A proline, set in a target loop just ahead of a leucine and an asparagine, is the landmark of this site on DOPA 4,5-dioxygenase from Chytridiomycetes. Every structure and binding effect described here comes from computational prediction, not measurement.

The target sequence, possibly one domain of the enzyme: MGTVTEVEEIKEHPQFHFHLYWLSTSRRALNDAETLLDLIEKKNAEGYFVAKPLRVNATPVGPHPMSSCEVWVPIEYFGKFYGWVAQMRPSTVSLMIHPLSRHQLLDHTDRVAFMGPSAPLNVETLQPPVMEHSPAQYPELGLGYSAKS

The starting 69-residue minibinder: MSSKRDLRIIKFRSQKTMTDEDGNTVLFTKALIELDGKERNAFVVIVISPSGKVKIFLLNGEGYEAFEF

The two are predicted to dock like this:
């Protein structure tokens, strides 16, 4: 798998996805993930950060090899969310973090960071490996990379 | 309900193993499989219970097919 040290399409404020991961077989992990998601929603409602969990995937989809939930965090709140979740994360729930660029394969391989236990991703689902445009988050969220720079 | 299709794992190279609170072993791996007489590479998740029952989940990007043994 190739390494790209320079990416010409990087915009001034690159965006990221957070994904919560937990074992699909584990009731304890599911309970922990739901508790963490409730806390995220509460902190968002309090205005502590802006973070929006999407739908829970109870089973693997796309590159995600287990139960997962995408959490959309605008760049303005990346540090605050990252610092908070690092302290609140239960050991049963890991986080996968990747940038959003045209190079979706690199984003899910060389550019992936994990907090907690890592897992291999089903990267063959990421076709084509280089897209014409960076992936778009669903516009209904109106956060982060959907905002004007 | 288990599938009755013929699934065989020919080989796999790289994997991650995790264990849940019930003692299930969960393996994540890319594997060379044979399904219905045809070989192909696939991403599989293998769950082994403490009693030795095996379930194999063949991931396809939209979900999975489950096989019990």
């Amino acid at each position: 798998m190739g390494t790209v040290t320079e990416v010409e399409e990087i915009k001034e404020h690159p965006q990221f996805h957070f994904h919560l991961y937990w074992l699909s077989t584990s009731r304890r992990a599911l309970n922990d993930a739901e508790t963490l998601l409730d806390l995220i929603e509460k902190k968002n409602a309090e205005g502590y950060f802006v973070a929006k969990p999407l739908r829970v995937n109870a089973t693997p989809v796309g590159p995600h090899p287990m139960s997962s939930c995408e959490v959309w965090v605008p760049i303005e709140y990346f540090g605050k969310f990252y610092g908070w979740v690092a302290q609140m994360r239960p050991s049963t729930v890991s986080l996968m973090i990747h940038p959003l660029s045209r190079h979706q394969l690199l984003d899910h391989t060389d550019r992936v960071a994990f907090m907690g236990p890592s897992a291999p991703l089903n990267v063959e689902t990421l076709q084509p490996p280089v897209m014409e445009h960076s992936p778009a988050q669903y516009p209904e969220l109106g956060l982060g990379y959907s905002a004007k720079s | 309900m288990s599938s009755k299709r013929d699934l065989r794992i020919i080989k796999f190279r790289s994997q991650k193993t995790m264990t849940d609170e019930d003692g299930n072993t969960v393996l994540f791996t890319k594997a060379l499989i044979e399904l219905d007489g045809k070989e192909r590479n696939a991403f599989v998740v293998i769950v082994i219970s403490p009693s030795g029952k095996v379930k194999i989940f063949l991931l396809n990007g939209e979900g999975y097919e489950a096989f019990e043994f």

Mutations are always in the binder, and each design is compared with the parent sequence, the best so far.

Q: Is predicted binding lower or higher after F43L+G61L? F43, on strand 3, rests against target P65, P120, L121 and N122, while loop residue G61 makes a backbone hydrogen bond to target G62.

A: Much lower, with no reliable binding pose. The loop may need glycine's flexibility, though F43L could also be responsible.

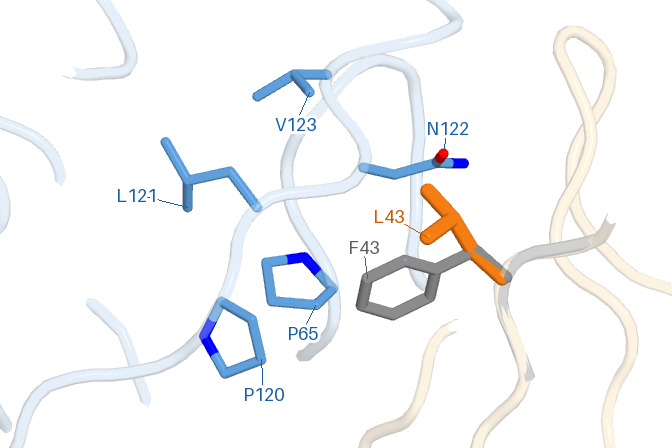
F43L, overlaid on the parent pose near target P65, P120, L121 and N122, with the old side chain gray, the new one orange and target residues blue. Dashes in these pictures mark polar contacts in a single prediction; the text counts only contacts that most of the models share.

Q: Is M18F+E21S a predicted help, a hindrance or neither? M18, on strand 1, touches target L23, M66 and A119. Loop residue E21 hydrogen-bonds to target S26 and the backbone of R27 and R28.

A: A major hindrance, leaving the binder's placement uncertain. A rigid ring may fit poorly where methionine bends, and serine is probably too short for glutamate's bonds.

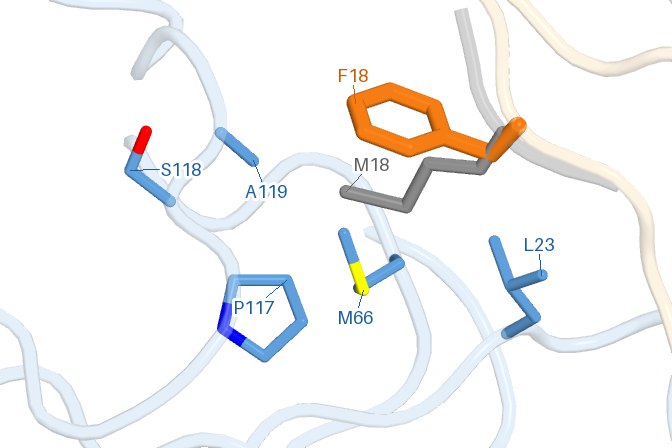
M18F, overlaid on the parent pose near target L23, M66 and A119.

Q: Would V47E be worth keeping for predicted binding? V47, on strand 3, lies against target T25.

A: No, it declines sharply. E47 hydrogen-bonds to T25, but the binder shifts: D20 loses its own bond to T25, and M18 leaves target L23 and A119. New salt bridges to target E124 and R28 apparently cannot compensate.

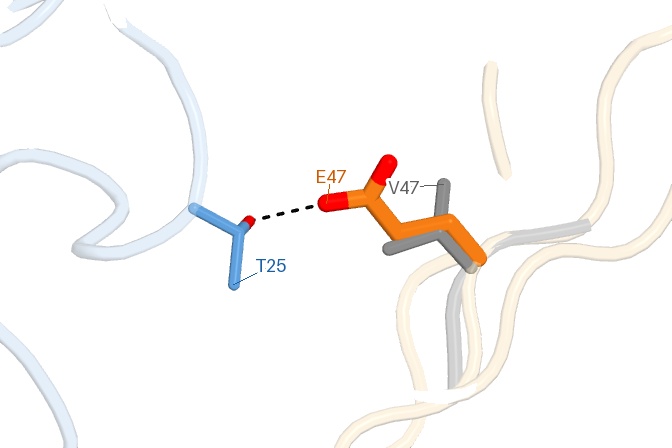
V47E beside target T25, with the old binder overlaid on the new pose.

Q: Is K16S+E62W expected to bind better or worse than the parent sequence? K16, on strand 1, leans on target P120, and loop residue E62 only grazes target V61.

A: Far worse, and no convincing complex forms. Serine lacks the long carbon chain that lysine lays against proline, and tryptophan may crowd the loop.

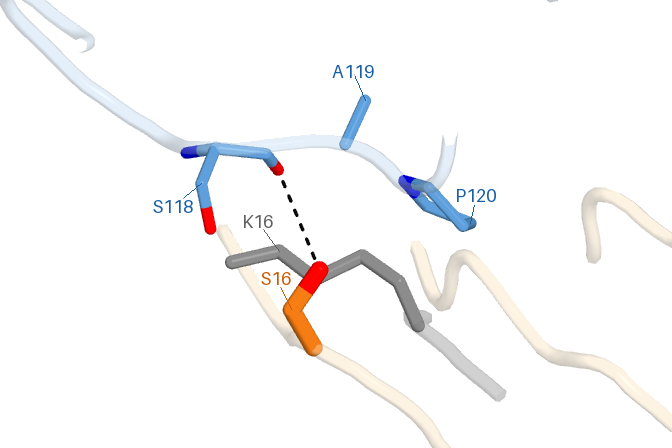
K16S beside target S118, A119 and P120.

Q: Predicted verdict on T29R+F43I? T29, on strand 2, has no lasting target contact, while F43 spans target P65, P120, L121 and N122.

A: Beneficial, and this becomes the parent sequence. I43 keeps all of these but P65, and R29 just brushes P120. Binder K16 and F28 gain target A119, M18 trades A119 for P117, and K30 loses its salt bridge to target E124. Compact, strand-friendly isoleucine may let the sheet settle better, but neither mutation can be credited alone.

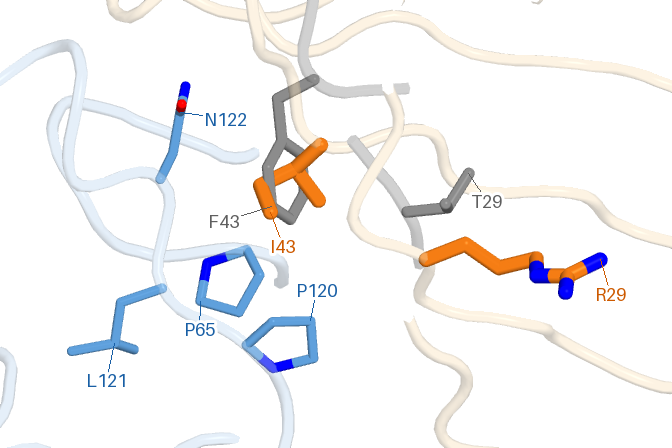
T29R+F43I near target P65, P120, L121 and N122.

Q: Does predicted binding fall or rise with I43Y? I43 sits against target P120, L121 and N122.

A: It falls steeply. Y43 reaches instead to target P60 and hydrogen-bonds to the P65 backbone. The binder moves, gaining contacts through K16 but losing the grip of M18 on target L23 and of D20 on T25. Since phenylalanine was accommodated here, the added hydroxyl may be what pulls it out of place.

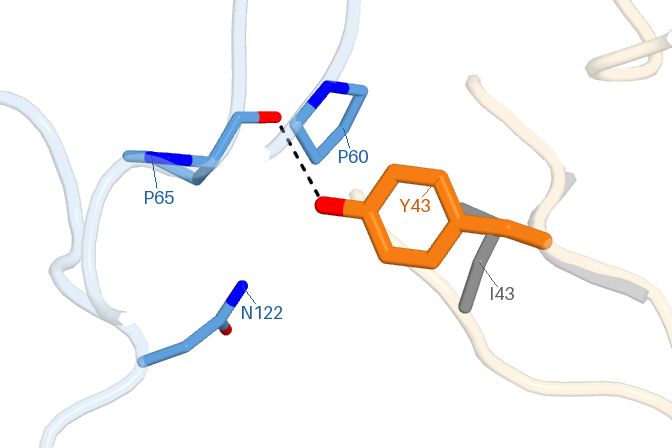
I43Y near target P60, P65 and N122, with the old binder overlaid on the new pose.

Q: Should we expect T19L+G61R to help, hinder or do neither? T19, on strand 1, skims target L23, and G61 bonds backbone to backbone with target G62.

A: To hinder greatly, with no dependable pose. Both designs replacing G61 fare badly, suggesting this close approach needs glycine, although each carries another mutation.

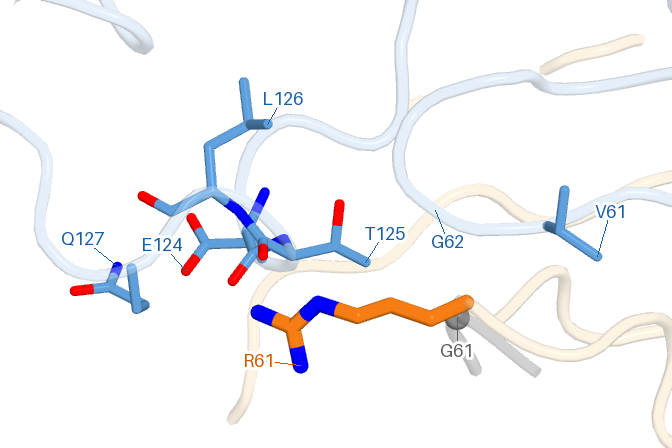
G61R, overlaid on the parent pose near target V61, G62, E124 and T125.

Q: If K16F+N41M were adopted, would predicted binding justify keeping it? K16 lies along target A119 and P120, and N41, on strand 3, meets target E124.

A: No, it drops heavily and the pose becomes uncertain. Phenylalanine may be too broad for lysine's place, and methionine is a less polar neighbor for an acidic residue.

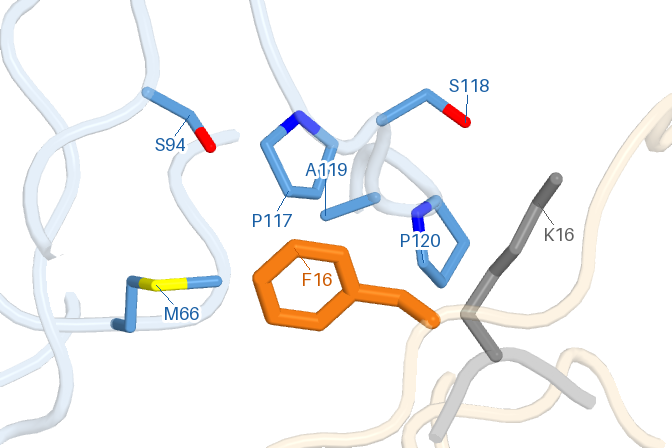
K16F near target M66, P117, A119 and P120.

Q: I'm deciding whether to order E62A+Y64L. E62 lightly touches target P60 and V61, and Y64, on strand 5, covers target T59 and P60. Is predicted binding better or worse?

A: Worse. L64 keeps P60 but loses T59, and A62 only grazes P60. Leucine probably covers less of this loop than a ring does, though E62A may contribute.

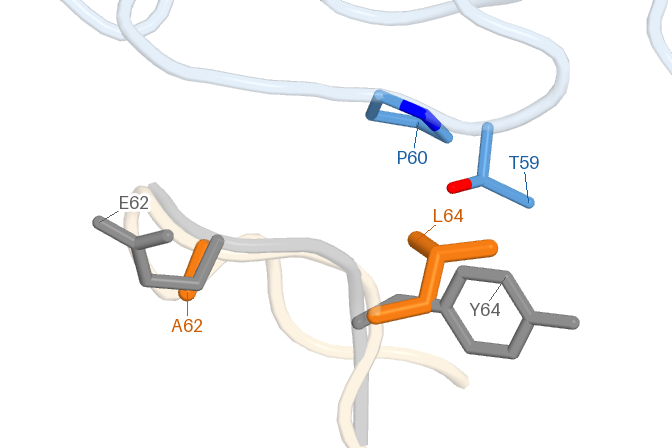
E62A+Y64L beside target T59 and P60.

Q: What is the computed verdict on D20A+I43A? D20, on strand 1, hydrogen-bonds to target T25 and touches S26, while I43 contacts target P120, L121 and N122.

A: Strongly detrimental, with no trustworthy complex. Alanine can neither make aspartate's side-chain bond nor fill isoleucine's space, and either loss might suffice.

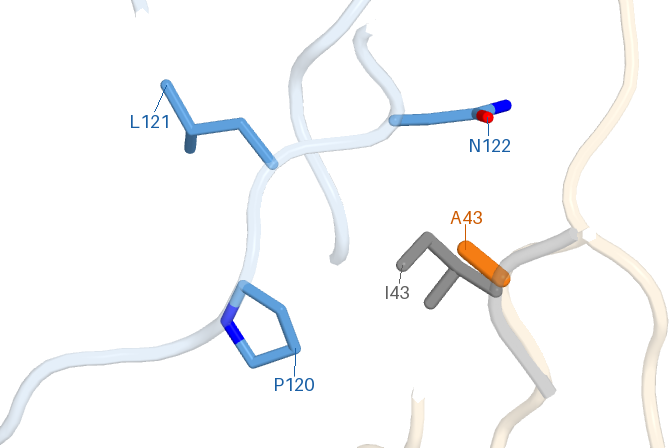
I43A, overlaid on the parent pose near target P120, L121 and N122.

Q: Is modelled binding lower or higher after L59F? L59, on strand 4, nestles among target P60, P65 and N122.

A: Far lower, and the binder has no clear position. This mutation stands alone, so the likely lesson is that the space suits leucine but cannot take a ring.

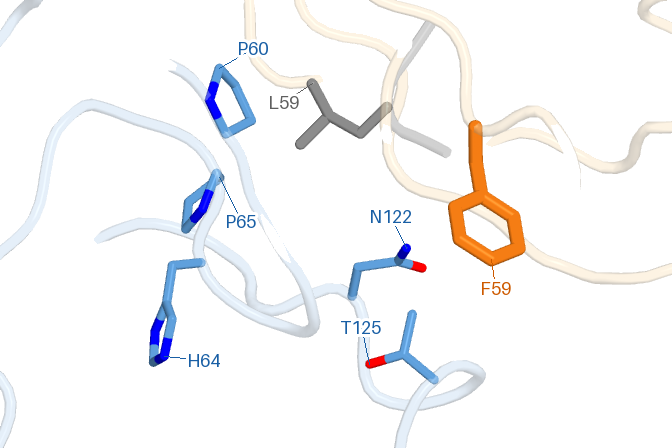
L59F near target P60, H64, P65 and N122.

Q: Could you call G63Y a predicted help, a hindrance or neither? Loop residue G63 makes a backbone hydrogen bond to target P60.

A: A severe hindrance, without a credible pose. Glycine permits backbone angles that other residues resist, so tyrosine probably distorts the loop or blocks its approach.

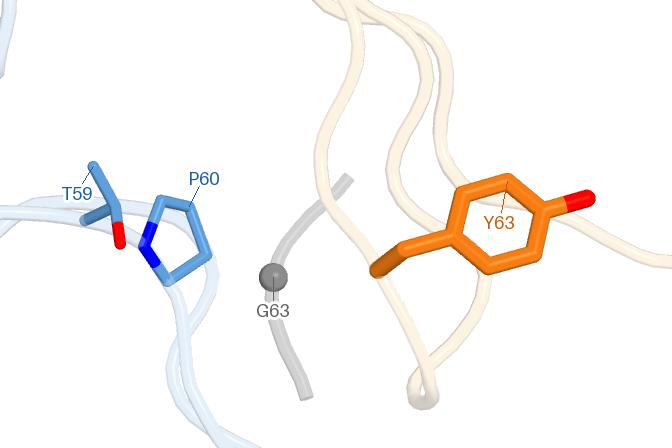
G63Y beside target T59 and P60.

Q: Does the prediction support keeping F28M+V45I? F28, on strand 2, contacts target L23, P65, M66, A119 and P120. V45, on strand 3, just reaches target P65.

A: No, predicted binding declines greatly, and no firm pose emerges. Methionine may not replace the ring's broad face in this hydrophobic patch, or the larger I45 may crowd it.

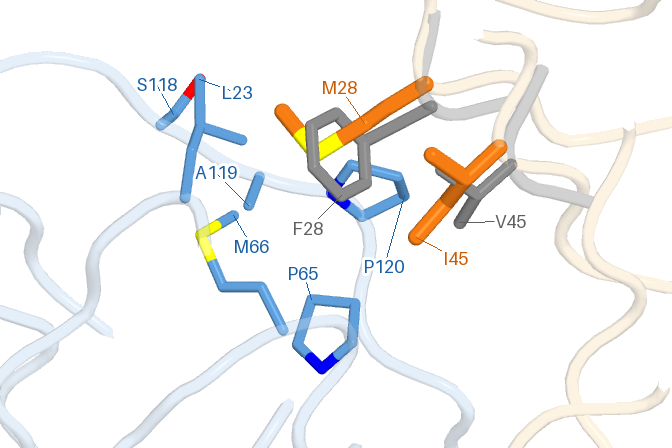
F28M+V45I near target L23, P65, M66, A119 and P120.

Q: Would an E62R variant be expected to bind better or worse than the parent sequence? E62 sits at the fringe, brushing target P60 and V61.

A: Better, and E62R joins the parent sequence. R62 touches target T59 and P60 only lightly, so its contacts do not explain the gain. Reversing the charge might improve longer-range electrostatics.

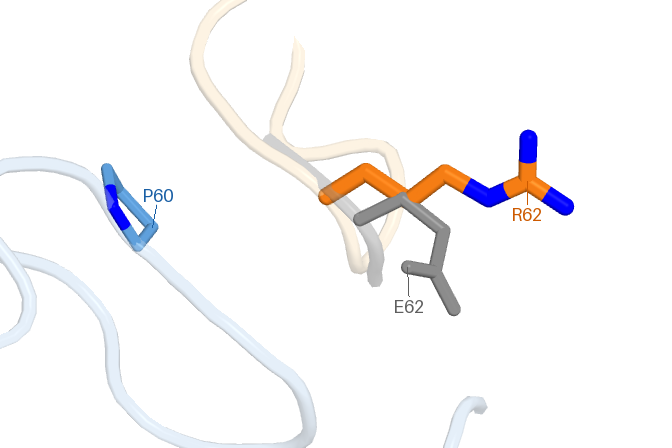
E62R beside target P60.

Q: Predicted verdict on V26I+L59Y? V26, on strand 2, rests on target L23, and L59 fits among target P60, P65 and N122.

A: Highly detrimental, with the pose unresolved. This echoes L59F and again suggests a ring is too bulky there. The effect of V26I cannot be separated.

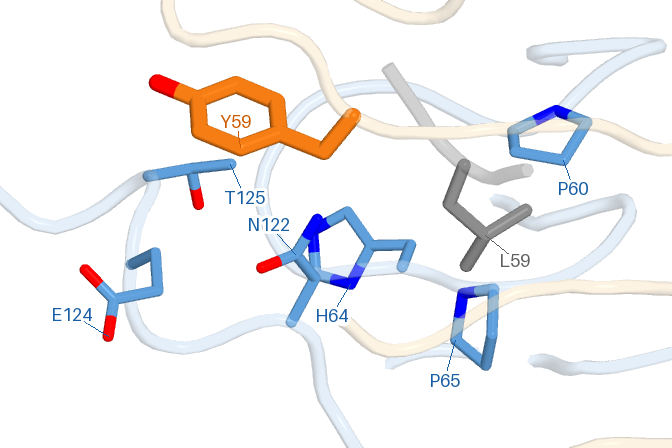
L59Y near target P60, H64, P65 and N122.

Q: Is binding predicted to be lower or higher after Y64F? In the present parent sequence, Y64 lies against target S24, T59 and P60 and hydrogen-bonds to S24.

A: Much lower. F64 retains T59 and P60 but loses S24, and binder K16 loses a hydrogen bond to target S118. Only a hydroxyl is removed, so its bond to S24 probably helps seat the binder.

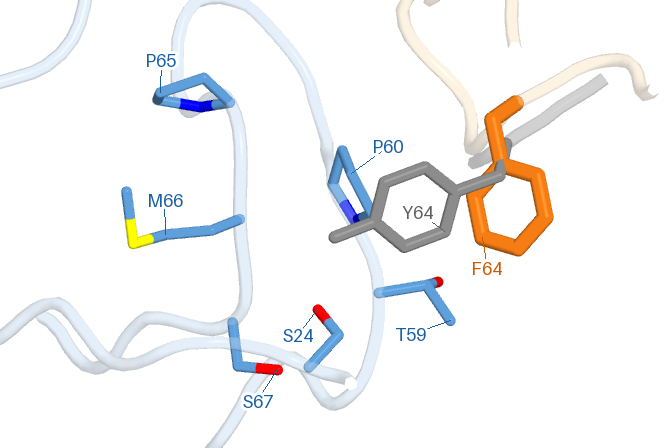
Y64F near target S24, T59 and P60.

Q: Help, hindrance or neither for predicted binding: F28A+R62Q? F28 bridges target L23, P65, M66, A119 and P120, while R62 skims target T59 and P60.

A: A large hindrance, with no reliable complex. Alanine probably leaves a hollow in the hydrophobic patch, and losing arginine's charge may add to the cost.

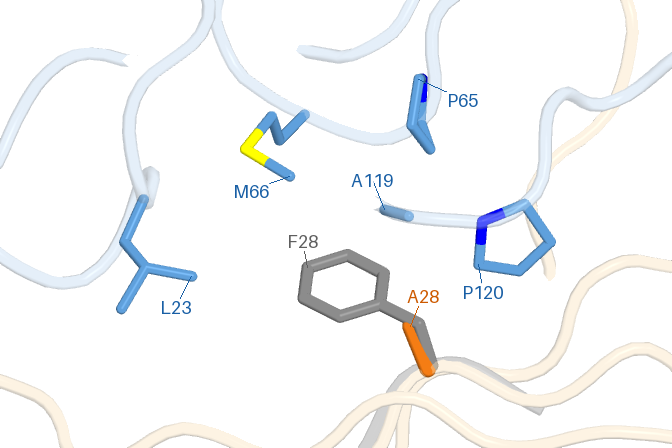
F28A, overlaid on the parent pose near target L23, P65, M66, A119 and P120.

The best design overall carries T29R+F43I+E62R. It has a confidently modelled interface and is predicted to bind far better than the start.

Its sequence: MSSKRDLRIIKFRSQKTMTDEDGNTVLFRKALIELDGKERNAIVVIVISPSGKVKIFLLNGRGYEAFEF

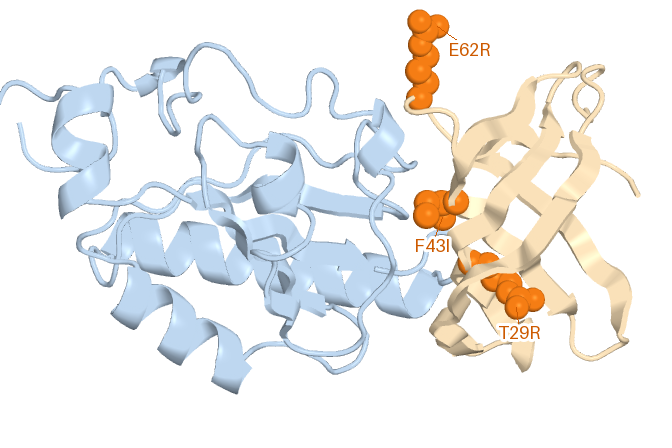
The whole final complex, with the target pale blue, the binder pale orange and side chains that differ from the start as orange spheres.

For this target, the predictions favor a closely fitted hydrophobic center. Binder F28 spreads a ring across target L23, P65, M66, A119 and P120, flanked by flexible M18, small V26 and the long chain of K16. Isoleucine at binder position 43, introduced together with R29, suits target P120, L121 and N122, while leucine at 59 suits P60, P65 and N122.

Around that center, they favor precise hydrogen bonds: binder D20 to target T25, E21 to the S26–R28 stretch, and Y64 to S24. Glycines at binder positions 61 and 63 appear to let the backbones meet, and arginine is preferred over glutamate at 62. The evidence is firmest for positions mutated alone, where the predictions argue against rings at 59, tyrosine at 43 or 63, glutamate at 47 and removal of the Y64 hydroxyl.